An aspartate in a loop of the target, a BrnT family toxin from the Terrabacteria group, was the most distinctive residue of this site, lying against all three CDRs of the starting nanobody. These binding outcomes, like the structures behind them, came from computation and were not measured.

Target sequence: MEFDWDDANTEHIARHAVHPEEAEEAVTDPDRVGAPAYHAQNGERRQAITGQTEDGRLLTVILTRRDDLLRVITARDASESERRAYRR

Starting nanobody: QVQLQESGGGLVQPGGSLRLSCAASGFTSSIASMRWYRQAPGEEREFVAFIRLRSGSTNYADSVKGRFTISRDNGKNTLYLQMNSLKPEDTAVYFCVANRRGSPLSWGQGTQVTVSS

Predicted starting complex, target first:
């Protein structure tokens, strides 16, 4: 599984103190919980994933597929409801 | 609860060095990783450096790689950022951030670094 990182999305998730490595760990967590895919305003198909990093941080990551790569749109700490969903 | 207090900021000329410290207090035994972020006026917060405490693994922003070193004092709850070859674009408030397992991030109040001739 390969990710599409550039300065734009790397800097965007830095607003939430999320490093690209942490977002990748959360997305690849075997126990991750996904929400149904949806379409953004521009028609782009997006998926929300809640997963745990190696260090025990729970993140929600919004993804889209671009060619053979996954692009992180945003990543942030999971909400209380997302945490409950993960721990179920 | 974990409290973080940064220190070591100040005014320095281009090419100079500073060492930032971040003292952690309170419930520190569950801290799994620590990091530095910075923010210049009118800019968004920018990642600087990251360390995982168990493995010692580190990551750096490309803009500081080779100039900055993140480290931790063994047996003490202090995080450091050694900043060498400072440039005017390094001017910012620097924040220490801790990740405790199962908890939201804890942020310090920040320390100002100004690089100016």
């Amino acid at each position: 599984m390969e990710f599409d990182w550039d300065d734009a999305n790397t800097e965007h998730i830095a607003r939430h103190a999320v490093h690209p490595e942490e977002a990748e760990e959360a997305v690849t967590d075997p126990d991750r919980v996904g929400a149904p895919a949806y379409h953004a305003q521009n028609g782009e198909r997006r998926q929300a994933i809640t997963g745990q990093t190696e260090d025990g941080r729970l993140l929600t990551v919004i993804l889209t597929r671009r060619d053979d790569l996954l692009r992180v749109i945003t990543a942030r700490d999971a909400s209380e409801s997302e945490r409950r969903a993960y721990r179920r | 609860q974990v409290q973080l207090q940064e220190s070591g900021g100040g005014l320095v000329q281009p090419g100079g060095s500073l060492r930032l410290s971040c003292a952690a207090s309170g419930f520190t035994s569950s801290i799994a990783s620590m990091r530095w972020y910075r923010q210049a006026p009118g800019e968004e917060r920018e990642f600087v450096a990251f360390i995982r405490l168990r493995s010692g693994s580190t990551n750096y922003a490309d803009s500081v790689k080779g100039r900055f070193t993140i480290s931790r004092d063994n047996g003490k709850n202090t995080l450091y950022l050694q900043m060498n070859s400072l440039k005017p674009e390094d001017t910012a408030v620097y924040f220490c951030v801790a990740n405790r397992r199962g908890s939201p991030l804890s942020w310090g109040q920040g320390t100002q670094v100004t690089v100016s001739s």

Numbering runs sequentially along each chain rather than by an antibody scheme. The aspartate was target D55, which formed an acidic patch with E22, E25 and E54. Nearby lay the target's R57, on a strand, and A17 and H19, in another loop. The binder met the acids with R35 and R52, covered H19 with F47 and F50, and rested Y37 and W107 on A17. Each trial was compared with the working design, the best found up to that point.

Trial 1 made the edit N99->G in CDR3, which was predicted to be severely damaging. The asparagine had lain against target R57, and with glycine the complex could not be modelled with confidence. Glycine removes the side chain and frees the backbone, so the loop may have lost both a contact and its shape.

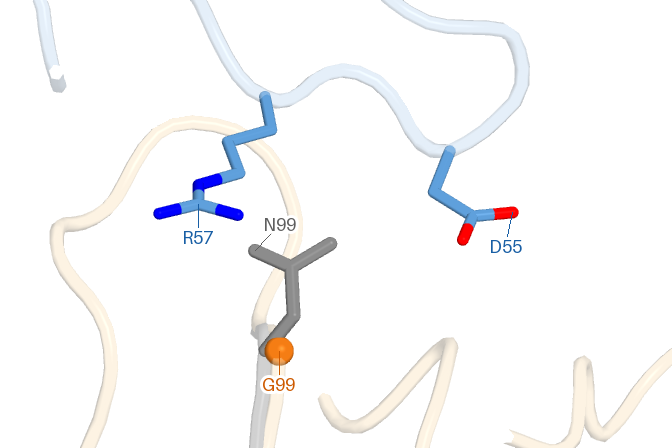
N99->G near target D55 and R57, with the old side chain in gray, the new one in orange and target residues in blue. The close-ups each come from a single predicted structure, whose polar contacts are dashed; only those that persist from model to model count as bonds in the text.

In trial 2, R52->N in CDR2 ranked lower. The arginine had formed salt bridges with target E25, E54 and D55, while the variant had no reliable binding geometry. Asparagine is short and neutral, and presumably could neither span those carboxylates nor offset their charge.

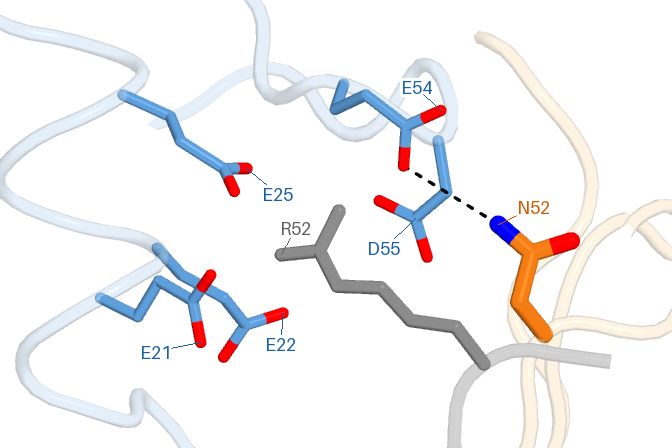
R52->N with target E21, E22, E25, E54 and D55.

The CDR1 edit R35->K, in trial 3, was predicted to be beneficial and entered the working design. Both residues hydrogen-bonded to the backbone of target A17, formed a salt bridge with E22 and sat near the like charge of R57. The slimmer lysine may have fitted more easily beside that arginine, but the contacts themselves did not explain the gain.

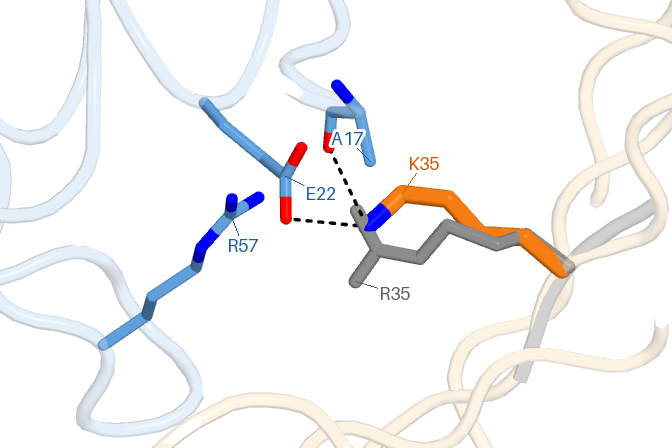
R35->K beside target A17, E22 and R57.

Trial 4 tested N99->L, and the variant was far inferior by the score. In the working design, N99 now hydrogen-bonded to the backbone of target D55 as well as touching R57. With leucine, the binder's placement became uncertain. Leucine has similar bulk but no amide, so this failure and that of glycine together suggested a need for a polar side chain able to make that bond.

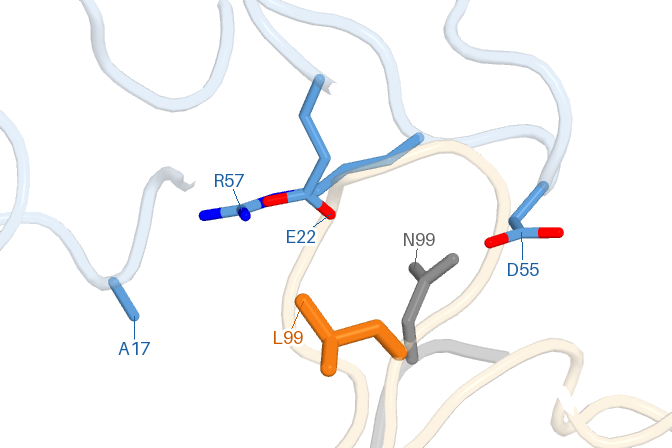
N99->L overlaid on the earlier design's pose, with target A17, E22, D55 and R57.

With N59->Y in CDR2, the variant of trial 5 was predicted to bind more tightly, and it became the working design. In the preceding model the asparagine touched only target H19, whereas tyrosine lay against both H19 and E21. Its broad ring probably covered more of this surface, joining binder F47 and F50 in an aromatic group around the histidine.

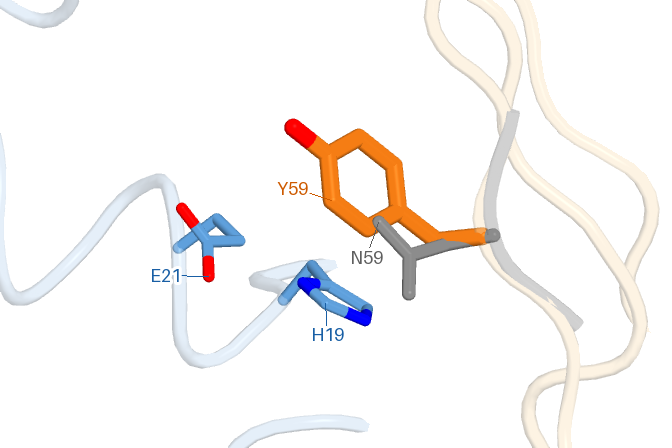
N59->Y next to target H19 and E21.

Trial 6 introduced S103->E in CDR3, an edit predicted to be deleterious. Neither side chain made a persistent contact with the target. Elsewhere, binder E44 gained a contact with target R15, and binder G102 a backbone hydrogen bond with target G56, so the contacts did not account for the decline. Adding negative charge near a largely acidic site was one possible cause.

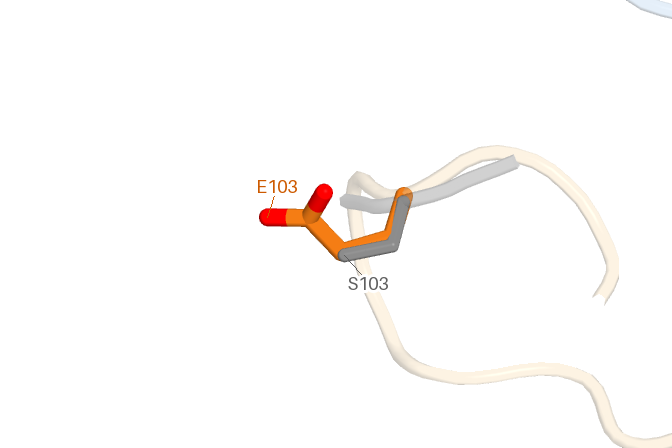
S103->E, with no target residue close enough to be drawn.

Trial 7 combined S57->T + L105->V, and the pair ranked higher, so both were carried forward. Binder position 57, in CDR2, had no lasting target contact before or after. In CDR3, V105 kept leucine's contact with target R57 and added a hydrogen bond from its backbone to D77. Binder V97 also settled against target A17, P104 met D77, and G102 paired backbone to backbone with G56. CDR3 appeared to sit more closely, although this trial alone could not divide the credit.

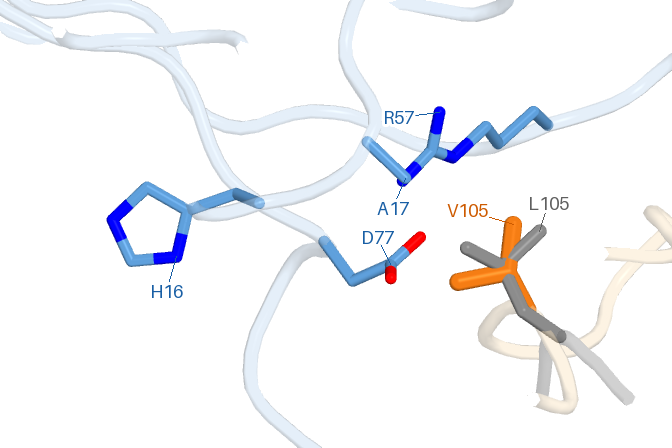
L105->V among target H16, A17, R57 and D77.

V97->H, at the base of CDR3, was predicted in trial 8 to be strongly deleterious. Histidine still touched target A17, as valine had. However, binder S33 lost a hydrogen bond to target D55, binder R45 lost one to the backbone of R15, and binder P104 left D77. Such scattered losses suggested that the larger, polar ring had pushed the interface out of alignment.

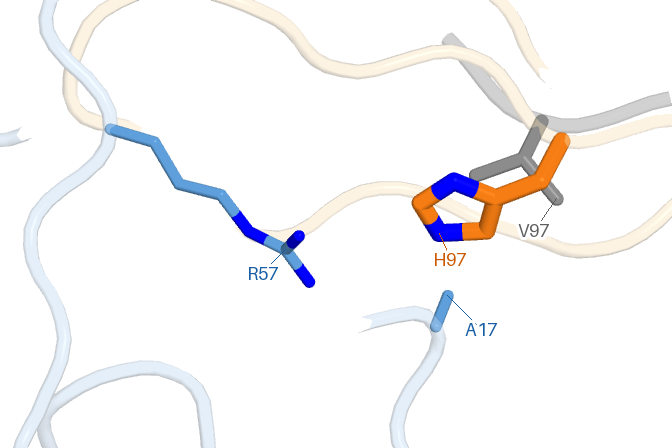
V97->H near target A17 and R57.

In trial 9, Y59->G gave a variant predicted to bind much more weakly. Glycine kept neither of tyrosine's contacts with target H19 and E21, and binder F50 also came away from H19 and E22. The tyrosine therefore seemed to support its aromatic neighbour as well as cover the target, consistent with its advantage over asparagine.

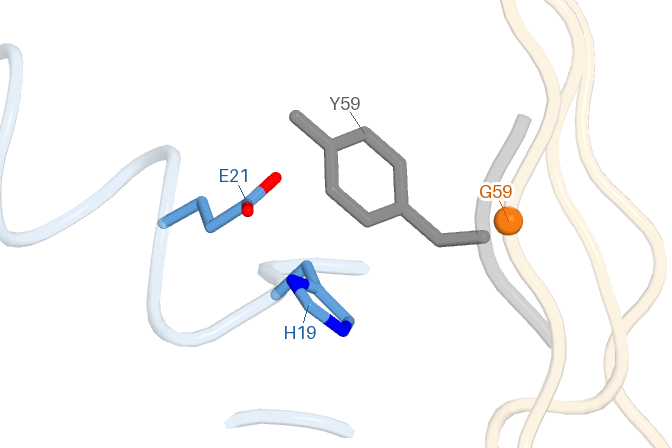
Y59->G with target H19 and E21.

Trial 10 made the CDR3 edit R101->P, which was superior by the score and joined the working design. By this stage the arginine only grazed target D55 and G56, whereas proline rested against G56. The gain came despite the loss of the hydrogen bond from binder S33 to D55. Proline restricts the backbone, and may have steadied the loop in place of a long, flexible side chain that was doing little.

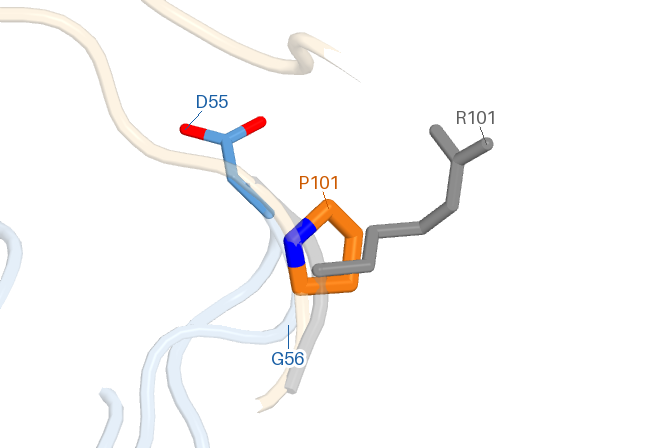
R101->P beside target D55 and G56.

The double reversion K35->R + P101->R ranked lower in trial 11. R35 reproduced lysine's contacts with target A17 and E22, still close to R57. R101 exchanged proline's contact with G56 for a glancing approach to D55 and G56, and binder S33 no longer lay against D55. Neither edit could be assigned the loss alone, but the result agreed with the earlier single edits favoring lysine and proline.

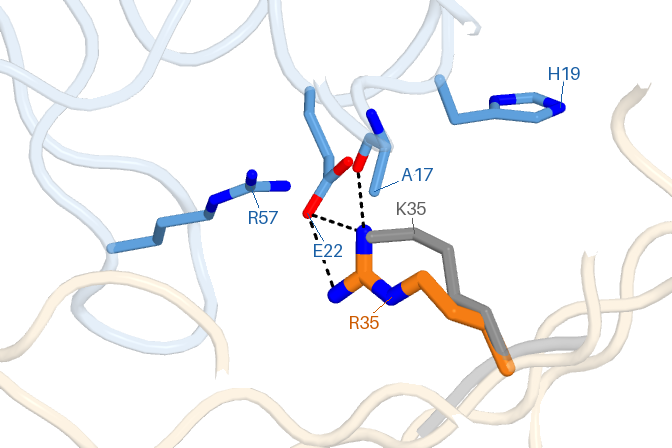
K35->R with target A17, H19, E22 and R57.

For trial 12 the edit was S33->H in CDR1, and it was predicted to be damaging. Serine had simply touched target D55, while histidine both touched and hydrogen-bonded to it. Meanwhile, binder N99 lost its hydrogen bond to the D55 backbone. The larger ring may have crowded that neighbour, gaining a new bond at the cost of a more useful one.

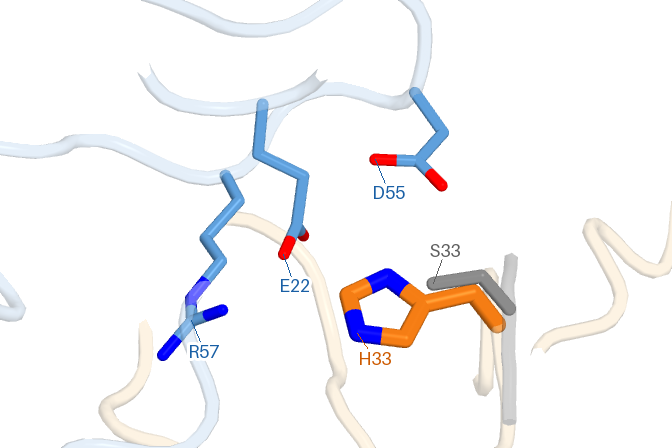
S33->H near target E22, D55 and R57.

Trial 13 applied V105->L alone, and the variant was inferior by the score. Leucine still met target R57, but the backbone hydrogen bond to D77 disappeared, along with the contacts of binder V97, G102 and P104 with target A17, G56 and D77, respectively. These were the very contacts gained in trial 7. Because binder T57 stayed in place, the comparison isolated valine's contribution: its shorter side chain probably let CDR3 approach the target more closely.

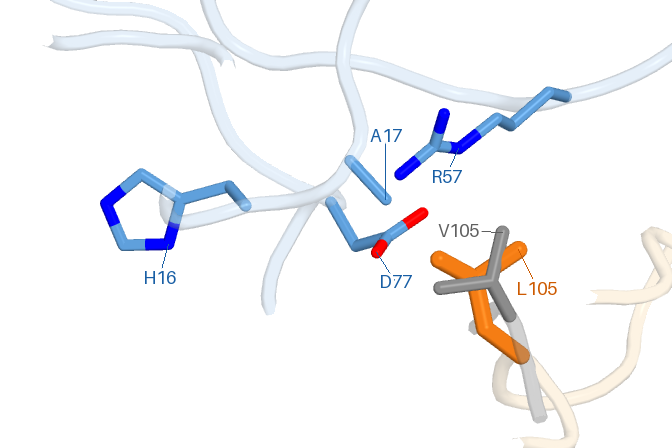
V105->L among target H16, A17, R57 and D77.

R52->T, in trial 14, ranked far lower. Threonine kept a contact with target D55 but none of arginine's salt bridges to E25, E54 and D55, and binder S33 also slipped off D55. Merely touching the acidic patch was apparently no substitute for reaching into it with a positive charge.

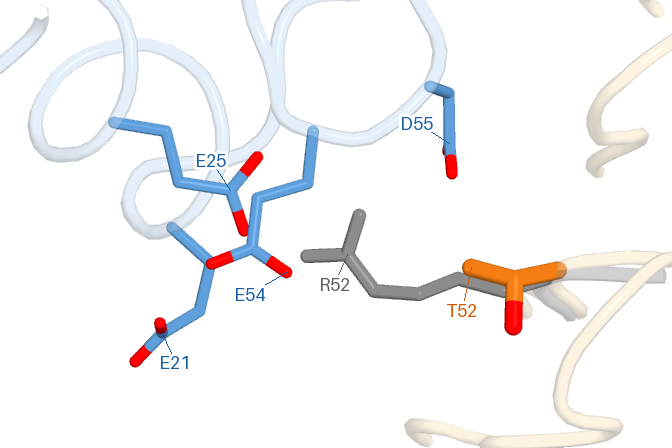
R52->T facing target E21, E25, E54 and D55.

In trial 15, R52->H was predicted to be highly deleterious. Where arginine had bridged the target's acids, histidine left the complex without a dependable model. Histidine is shorter and mostly uncharged at neutral pH, so it probably lacked the same reach and charge as asparagine and threonine did.

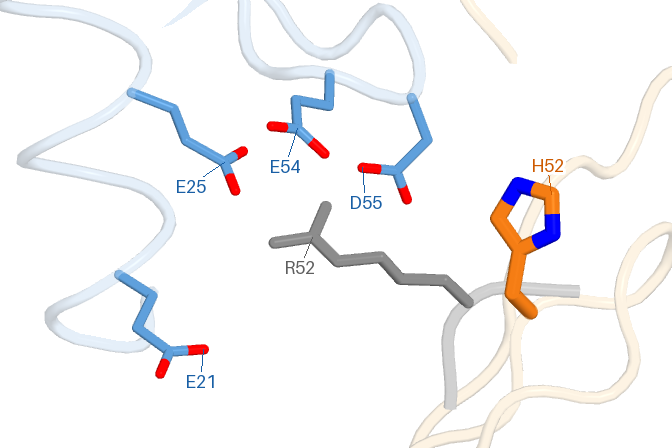
R52->H facing target E21, E25, E54 and D55.

Trial 16 paired R52->V + G102->R, and the variant was predicted to bind far more weakly. No trustworthy arrangement of the two proteins emerged. Valine could not supply the salt bridges of R52, while arginine replaced the glycine whose backbone had bonded to target G56, and may have brought bulk and charge too near target R83 and R87. Since other replacements of R52 had already fared poorly, the effect of G102->R itself remained unknown.

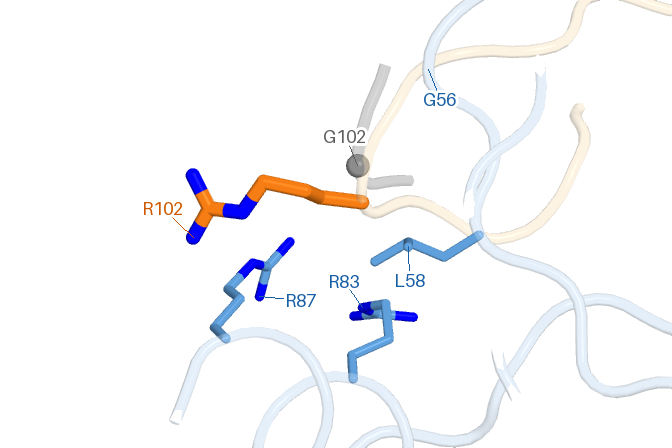
G102->R overlaid on the earlier design's pose, with target G56, L58, R83 and R87.

Trial 17 brought together K35->Y + R52->W, a combination that was far inferior by the score. K35 had engaged target A17 and E22, and R52 had engaged E25, E54 and D55, but the variant could not be placed on the target with confidence. Two neutral, bulky rings were plausibly a poor match for so many carboxylates, although their separate effects could not be resolved.

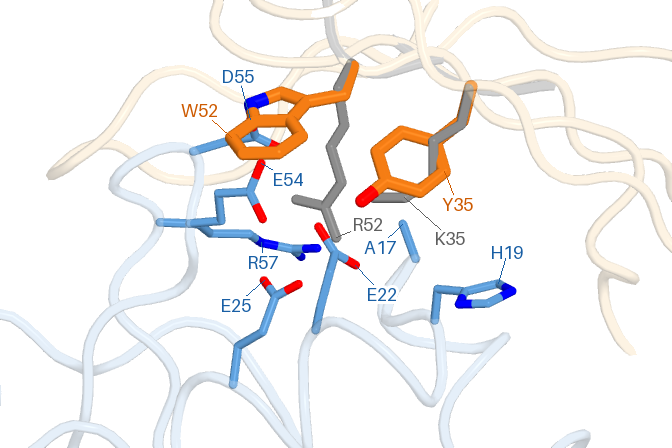
K35->Y + R52->W overlaid on the earlier design's pose, with target A17, H19, E22, E25, E54, D55 and R57.

The best design overall came from trial 10 and carried R35->K + S57->T + N59->Y + R101->P + L105->V. It ranked far higher than the starting nanobody, and its interface was predicted with confidence.

Final nanobody: QVQLQESGGGLVQPGGSLRLSCAASGFTSSIASMKWYRQAPGEEREFVAFIRLRSGTTYYADSVKGRFTISRDNGKNTLYLQMNSLKPEDTAVYFCVANRPGSPVSWGQGTQVTVSS

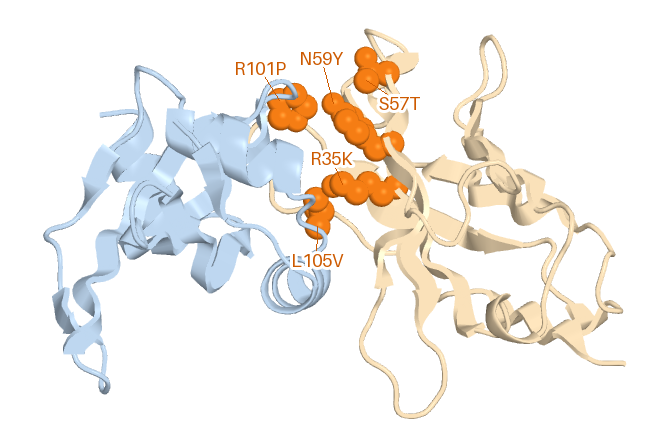
The whole final complex, with the target in pale blue, the binder in pale orange and the side chains that differ from the start as orange spheres.

Against this target, the predictions favored positive charge placed precisely on the acidic patch: arginine at binder position 52 for target E25, E54 and D55, and lysine at 35 for E22 and the A17 backbone. They favored aromatic cover over target H19, with binder Y59 joining F47 and F50, and a compact, nonpolar valine at 97 against target A17, which binder Y37 and W107 also covered. Along the target's D55, G56 and R57, the preferred CDR3 had a polar asparagine at 99, proline at 101 and valine at 105, with backbone hydrogen bonds from binder G102 to target G56 and from binder V105 to target D77.

The predictions disfavored replacing binder R52 with a neutral residue, losing the amide at 99 or the ring at 59, putting larger side chains at 33, 97 or 105, and adding glutamate at 103. A new contact was not enough on its own, so edits were best judged by what happened to the whole interface.